Biochemist: The target is a bacterial four helix bundle protein, or possibly one domain of it.

Target sequence: MVRQPQHFPLWRDANRLLLAIEQAMRDFPRYHKYTLGTDLRRQAMAICQLVRRAAPRGDDQVARVTQLVEAVDDLKLQIQLGKELQAFQSFKHFQAISELVVAVGKQSGGWRTLVPGLACPV

Starting binder: MPEEFDDSRLSFDQLFELIAAFAIYKERREGGESPESIERALAEFERLARRYLGSDEEIEAFFRELEQ

Structure prediction before any mutation:
């Protein structure tokens, strides 16, 4: 039986992603900080919460892991917008965030393939 | 005044793909994977970098920036 509740490494990386976003907010331009910056922070926190909520086994697990994967994809779009608006002042902050989004995306995507009863054929 | 690395000629998707490939290489190198596994990751990064950046000078500068 192959069960991979990858939630501890995923939980660690999701929290690191939230912290990396918090660090990047320190030099976000003022007029993006309280709009896009707030959205980025909110999305990263939501990802952490979804990692926790998807961990328990149960009828809801497929839906919650799917929501997590979608939330990570949505965060990537917000990061893209931030990059295109030149809101990330430090390439090093942008790089750290991007690497962590990749790590969280790989782990959540892998988790989705392992959850029994995935009903949606997308 | 020090200038940030200039990535303005890369699309977001190209830049993100390069960062993702480099992150895999870095993870394998630091995680003590086999030399063959590490080399495959580095080769994939180099393949993408050559395709998107076009010159050895640009590739080396980008590698150096990412390595920090």
């Amino acid at each position: 039986m192959v069960r991979q509740p990858q939630h501890f490494p995923l939980w660690r990386d999701a929290n690191r992603l939230l912290l990396a976003i918090e660090q990047a907010m320190r030099d976000f331009p003022r007029y993006h900080k309280y709009t896009l910056g707030t959205d980025l922070r909110r999305q990263a926190m939501a990802i952490c919460q979804l990692v926790r909520r998807a961990a328990p086994r149960g009828d809801d697990q497929v839906a919650r892991v799917t929501q997590l994967v979608e939330a990570v994809d949505d965060l990537k779009l917000q990061i893209q917008l931030g990059k295109e608006l030149q809101a990330f002042q430090s390439f090093k902050h942008f790089q750290a965030i991007s690497e962590l989004v990749v790590a969280v995306g790989k782990q959540s995507g892998g988790w989705r393939t392992l959850v029994p009863g995935l009903a949606c054929p997308v | 005044m020090p200038e940030e690395f200039d990535d303005s000629r890369l699309s977001f998707d190209q830049l993100f793909e390069l960062i993702a490939a480099f992150a895999i290489y870095k993870e394998r190198r630091e995680g003590g994977e086999s030399p063959e596994s590490i080399e495959r990751a580095l080769a994939e990064f180099e393949r993408l970098a050559r395709r998107y950046l076009g010159s050895d000078e640009e590739i080396e500068a980008f590698f150096r920036e990412l390595e920090q």

How does the binder sit?

Structural biologist: Structures and outcomes alike are computed, so a prediction rather than an assay decides each verdict. The binder's first helix lays F12, L15, F16 and I19 on a helical target surface that includes F91, F94, S98 and V102. From the third helix, F62, E65 and L66 gather around target F91. Binder D7 and K26 form salt bridges with target K83 and E99.

Biochemist: Evaluate F16L: is it predicted to bind better, worse or equivalently?

Structural biologist: Equivalently. Leucine keeps the hydrophobic contact with target S98 and V102 but misses K76, and some packing elsewhere drops away. The starting design remains the incumbent, our best so far.

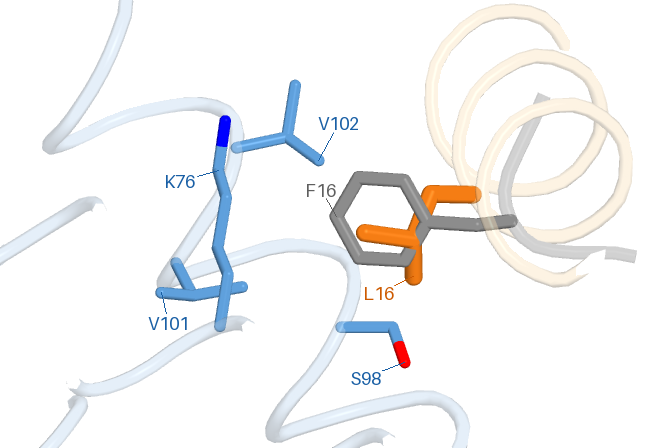
F16L beside target K76, S98, V101 and V102, with the old side chain gray, the new one orange and target residues blue. Dashes in these pictures mark polar contacts in a single prediction; only those that persist from model to model count as bonds in the text.

Biochemist: Do F12V, F16T and I19Y together leave predicted affinity intact?

Structural biologist: No, it drops steeply. These first-helix residues covered target F94, S98 and V102, and the variant has no reliable pose. Losing both phenyl rings may hollow out the interface, but no single swap can be blamed.

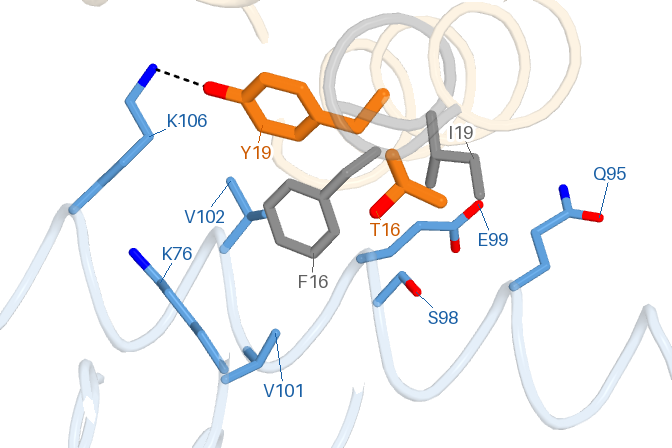
I19Y and F16T near target Q95, S98, E99 and V102.

Biochemist: Does E27R make the modelled association less stable?

Structural biologist: No, it becomes more stable. This first-helix glutamate only grazed target K106. Arginine forms a salt bridge with target D13, which probably outweighs the like charge of target R16 nearby. Binder I24 also gains contact with K106, though F12 and F62 lose some packing. E27R joins the incumbent.

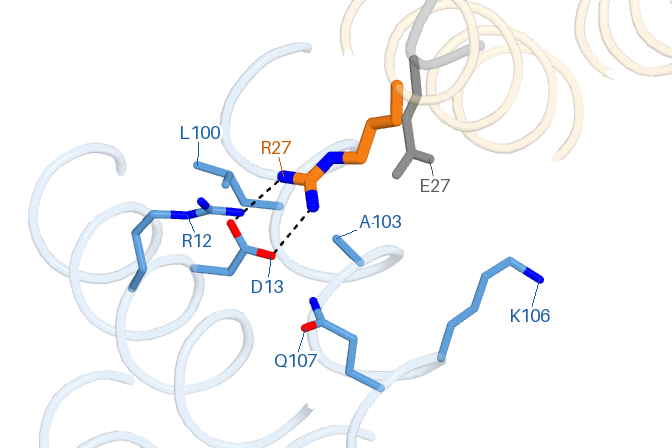
E27R with target R12, D13, K106 and Q107.

Biochemist: What is the prediction for L66Q: better, worse or equivalent?

Structural biologist: Much worse. Leucine packed against target F91 and Q95, with a backbone hydrogen bond to Q95. With glutamine, the binder's placement is uncertain; a polar amide presumably makes a poor partner for the F91 ring.

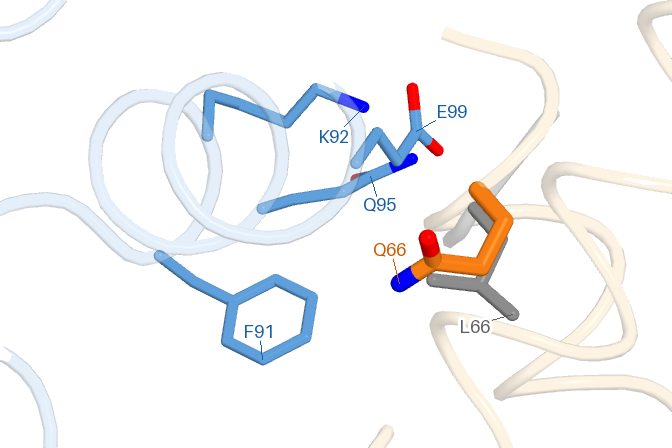
L66Q, laid onto the earlier pose, with target F91, K92, Q95 and E99.

Biochemist: Does expected affinity survive Q68W?

Structural biologist: No, it falls. The binder's last residue trades a backbone hydrogen bond to target K92 for packing against it, apparently a poor exchange.

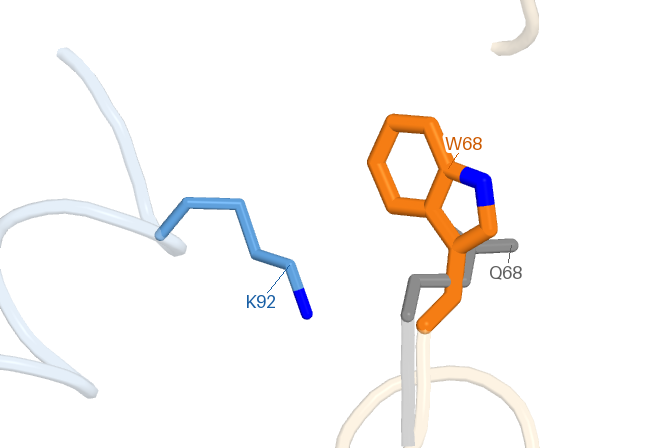
Q68W beside target K92.

Biochemist: Does F16W destabilize the predicted complex?

Structural biologist: No, it stabilizes it. In the incumbent, phenylalanine touches target S98, V101 and V102. Tryptophan keeps these and reaches K76, so its larger ring likely fills the site more completely. W16 is carried forward.

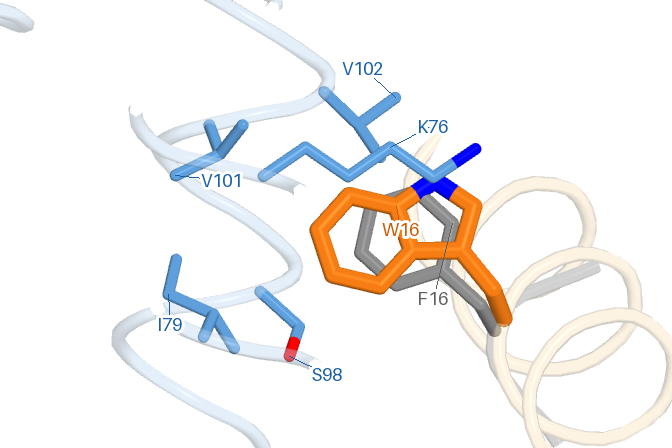
F16W among target K76, I79, S98, V101 and V102.

Biochemist: Evaluate F12A: a better, worse or equivalent predicted binder?

Structural biologist: Far worse. The ring lay against target Q80, K83 and F94, whereas alanine touches only K83 and E84. Neighboring binder residues shift their contacts, but evidently cannot replace that aromatic packing.

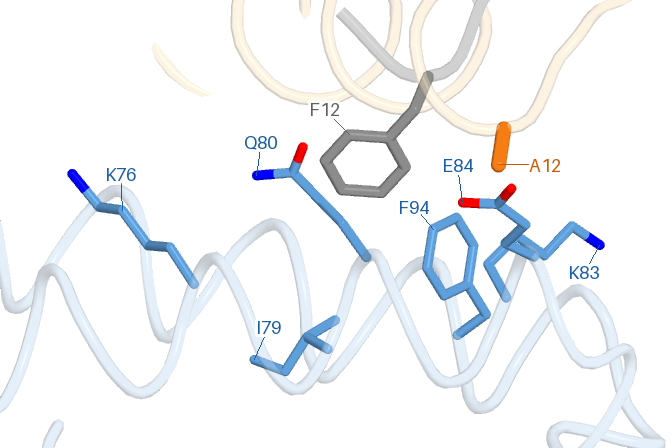
F12A with target Q80, K83, E84 and F94.

Biochemist: Is computed affinity intact after F62K?

Structural biologist: No, it falls sharply, and no dependable pose emerges. F62 only brushed target F91, so direct contacts don't explain this. It may support the binder's own hydrophobic core, where a charge would be costly.

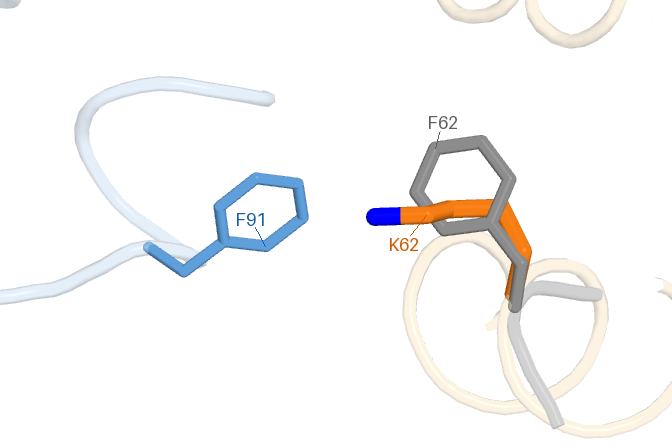
F62K, laid onto the earlier pose, near target F91.

Biochemist: Is the modelled association less stable with W16Q?

Structural biologist: Yes, much less. Glutamine hydrogen-bonds to target S98 and still touches V102, but loses K76 and V101. Binder K26 also loses its salt bridge. A hydrogen bond seems no substitute for nonpolar surface here.

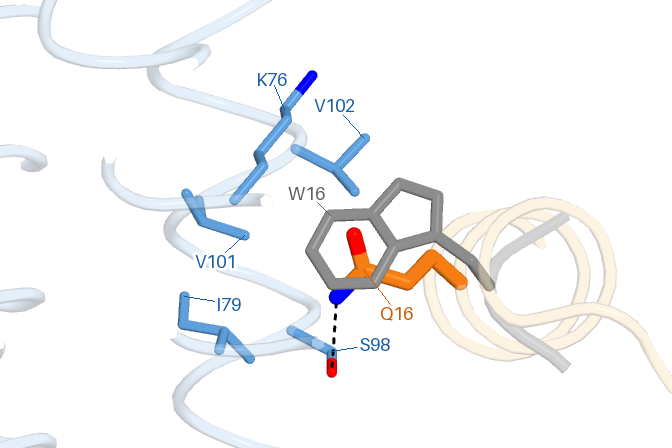
W16Q among target K76, S98, V101 and V102.

Biochemist: Is L66H predicted to be better, worse or equivalent?

Structural biologist: Considerably worse. Leucine's fit against target F91 and Q95 gives way to an unresolved pose. As with glutamine, polarity may be the trouble, or perhaps shape.

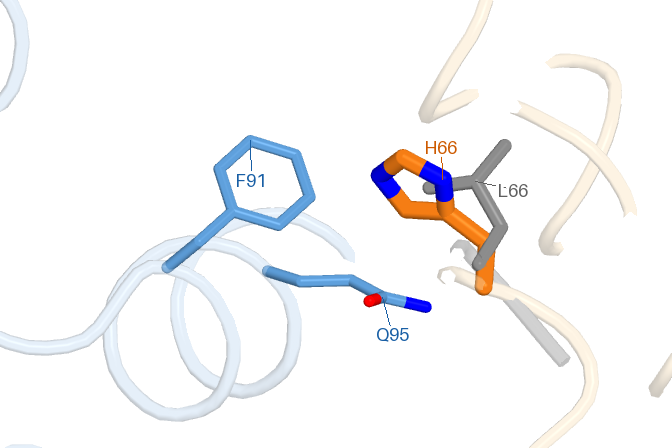
L66H, laid onto the earlier pose, beside target F91 and Q95.

Biochemist: Do F22Y, A23S and E65K leave expected affinity intact?

Structural biologist: No, it actually increases. Y22 rests on target E99, which phenylalanine hardly reached. S23 stays against E99, K65 stays against target F91, and binder D7 regains F91. Added hydroxyls may suit the acidic E99, and lysine can lie along an aromatic ring, but the credit cannot be divided. All three enter the incumbent.

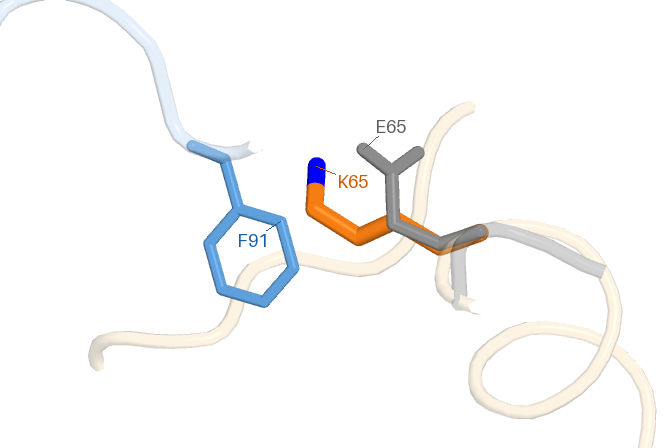
E65K beside target F91.

Biochemist: Does L66F make the predicted association less stable?

Structural biologist: Yes, greatly. Phenylalanine still contacts target F91 and Q95, but the backbone hydrogen bond disappears, and binder D7, W16 and I24 each lose packing. The bulkier ring may nudge the binder out of position, so hydrophobicity alone seems insufficient.

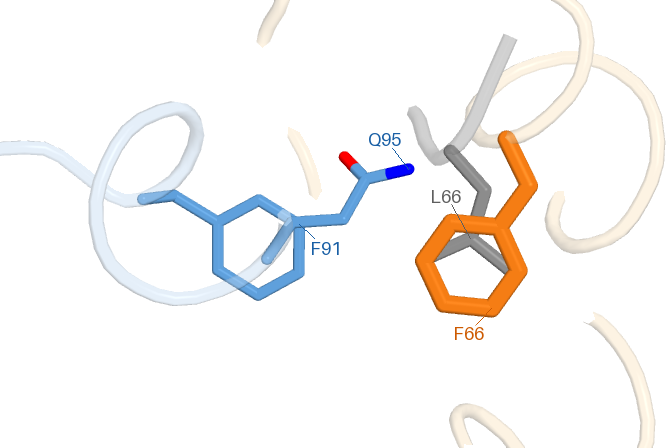
L66F against target F91 and Q95.

Biochemist: Evaluate A20S: better, worse or equivalent in the prediction?

Structural biologist: Equivalent. Both small side chains sit against target V102, and the hydroxyl appears to add little. The incumbent keeps alanine.

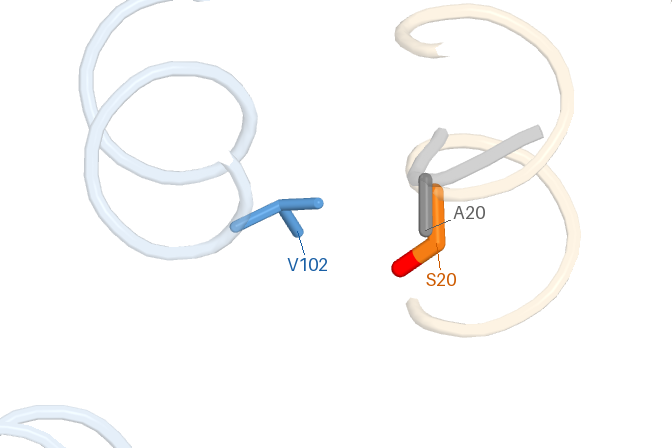
A20S beside target V102.

Biochemist: Does L15F preserve the modelled affinity?

Structural biologist: No, it drops a long way. Leucine spanned target F91 and F94; phenylalanine keeps F94 but exchanges F91 for K83. Binder F5 moves onto both target rings, while D7 loses its K83 salt bridge and I19 leaves F94. The extra bulk seems to disrupt the whole cluster.

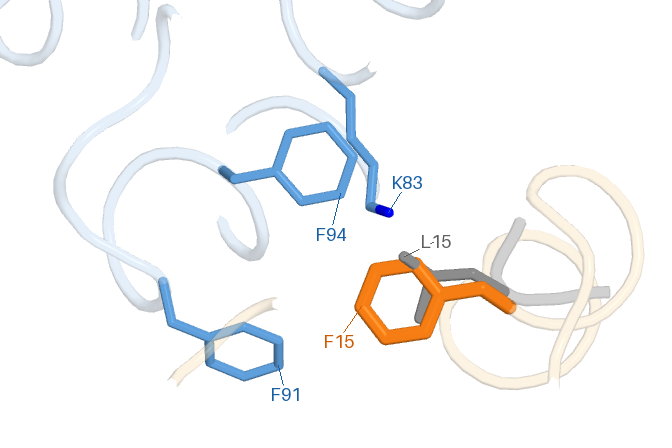
L15F with target K83, F91 and F94.

Biochemist: Does E3T weaken the computed association?

Structural biologist: No, stability is about the same. Neither residue makes lasting target contact from the binder's opening loop, and the incumbent stands.

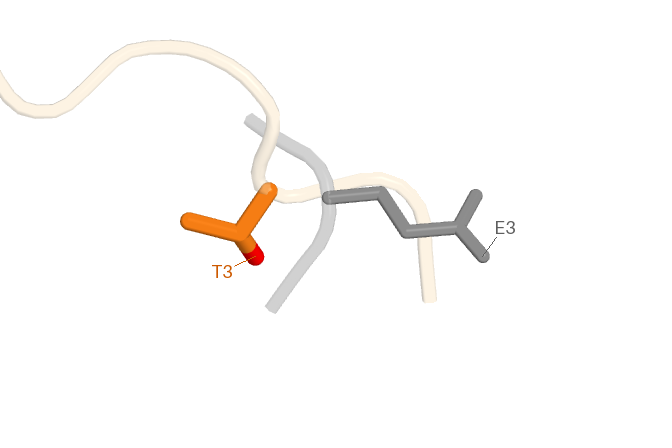
E3T, with no target residue close enough to draw.

Biochemist: Are F12E, R27Y and Q68D together predicted to be better, worse or equivalent?

Structural biologist: Far worse, with no trustworthy pose. The swaps remove the ring on target F94 and the arginine paired with target D13, and add an acid to a terminus that skimmed K92. F12A makes position 12 a suspect, but this variant cannot isolate it.

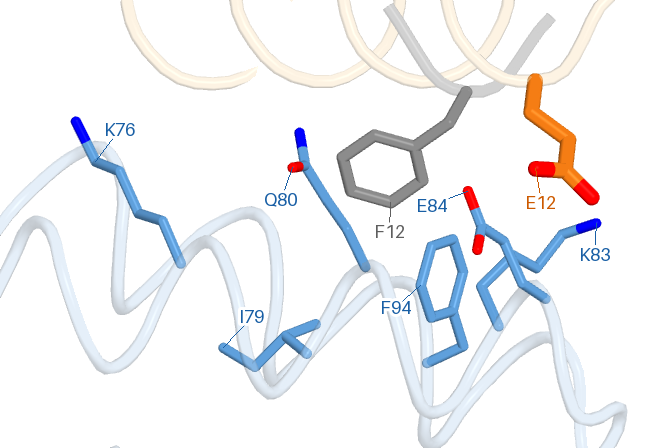
F12E among target Q80, K83, E84 and F94.

Biochemist: Do I24T, K26R and L66F leave predicted affinity intact?

Structural biologist: No, it falls heavily. T24 hydrogen-bonds to target K106 where isoleucine packed, R26 keeps the E99 salt bridge, and F66 retains leucine's contacts, this time including the backbone bond. Yet binder D7 and L15 lose target F91. L66F was damaging alone and may be again, so that bond is probably not the whole story.

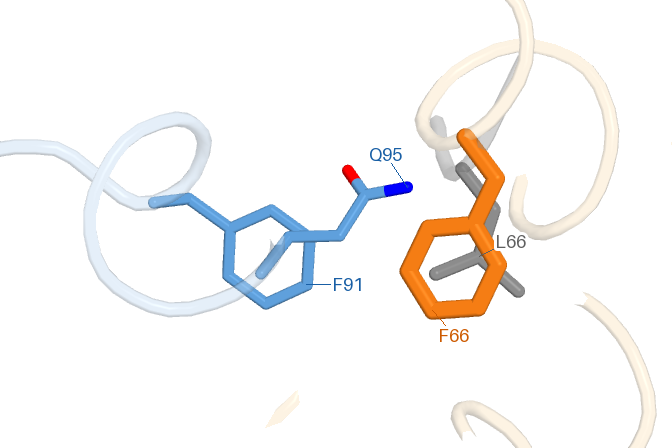
L66F beside target F91 and Q95.

Biochemist: Do A20M, Y22I and I24L make the modelled complex less stable?

Structural biologist: Yes, by a wide margin. Methionine extends beyond target V102 to S98 and E99, but positions 22 and 24 let go of E99 and K106. Binder W16 gains contacts, while K26 and R27 lose their salt bridges. Methionine might wedge the helix away, though any of the swaps could contribute.

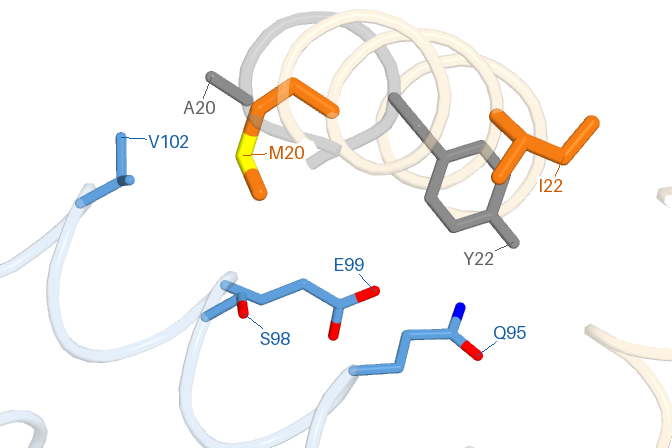
A20M and Y22I near target Q95, S98, E99 and V102.

Biochemist: Which design is best overall?

Structural biologist: The one carrying E27R, F16W, F22Y, A23S and E65K. It is predicted to bind far better than the start, with a confidently modelled interface.

Final sequence: MPEEFDDSRLSFDQLWELIAAYSIYKRRREGGESPESIERALAEFERLARRYLGSDEEIEAFFRKLEQ

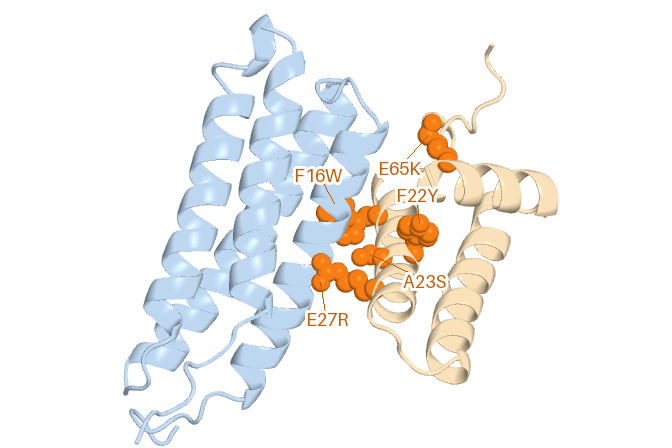
The final complex, with the target pale blue, the binder pale orange and side chains that differ from the start as orange spheres.

Biochemist: So what does this target want from a binder?

Structural biologist: The predictions favor a closely fitted hydrophobic center. That means phenylalanine at binder position 12 against target F94, and tryptophan at 16 across target K76, V101 and V102, with I19 alongside. Around target F91 they favor leucine at 15 and 66, and the nearby F62 is best kept. Alanine or serine serves at 20, facing target V102.

At the edges, they favor complementary charges: binder D7 with target K83, K26 with E99 and, most directly tested, R27 with D13. Y22, S23 and K65 are supported only as a group.

They argue against cutting 12 down to alanine, putting polar or charged side chains at 16, 62 or 66, enlarging either leucine to phenylalanine, and placing tryptophan at 68.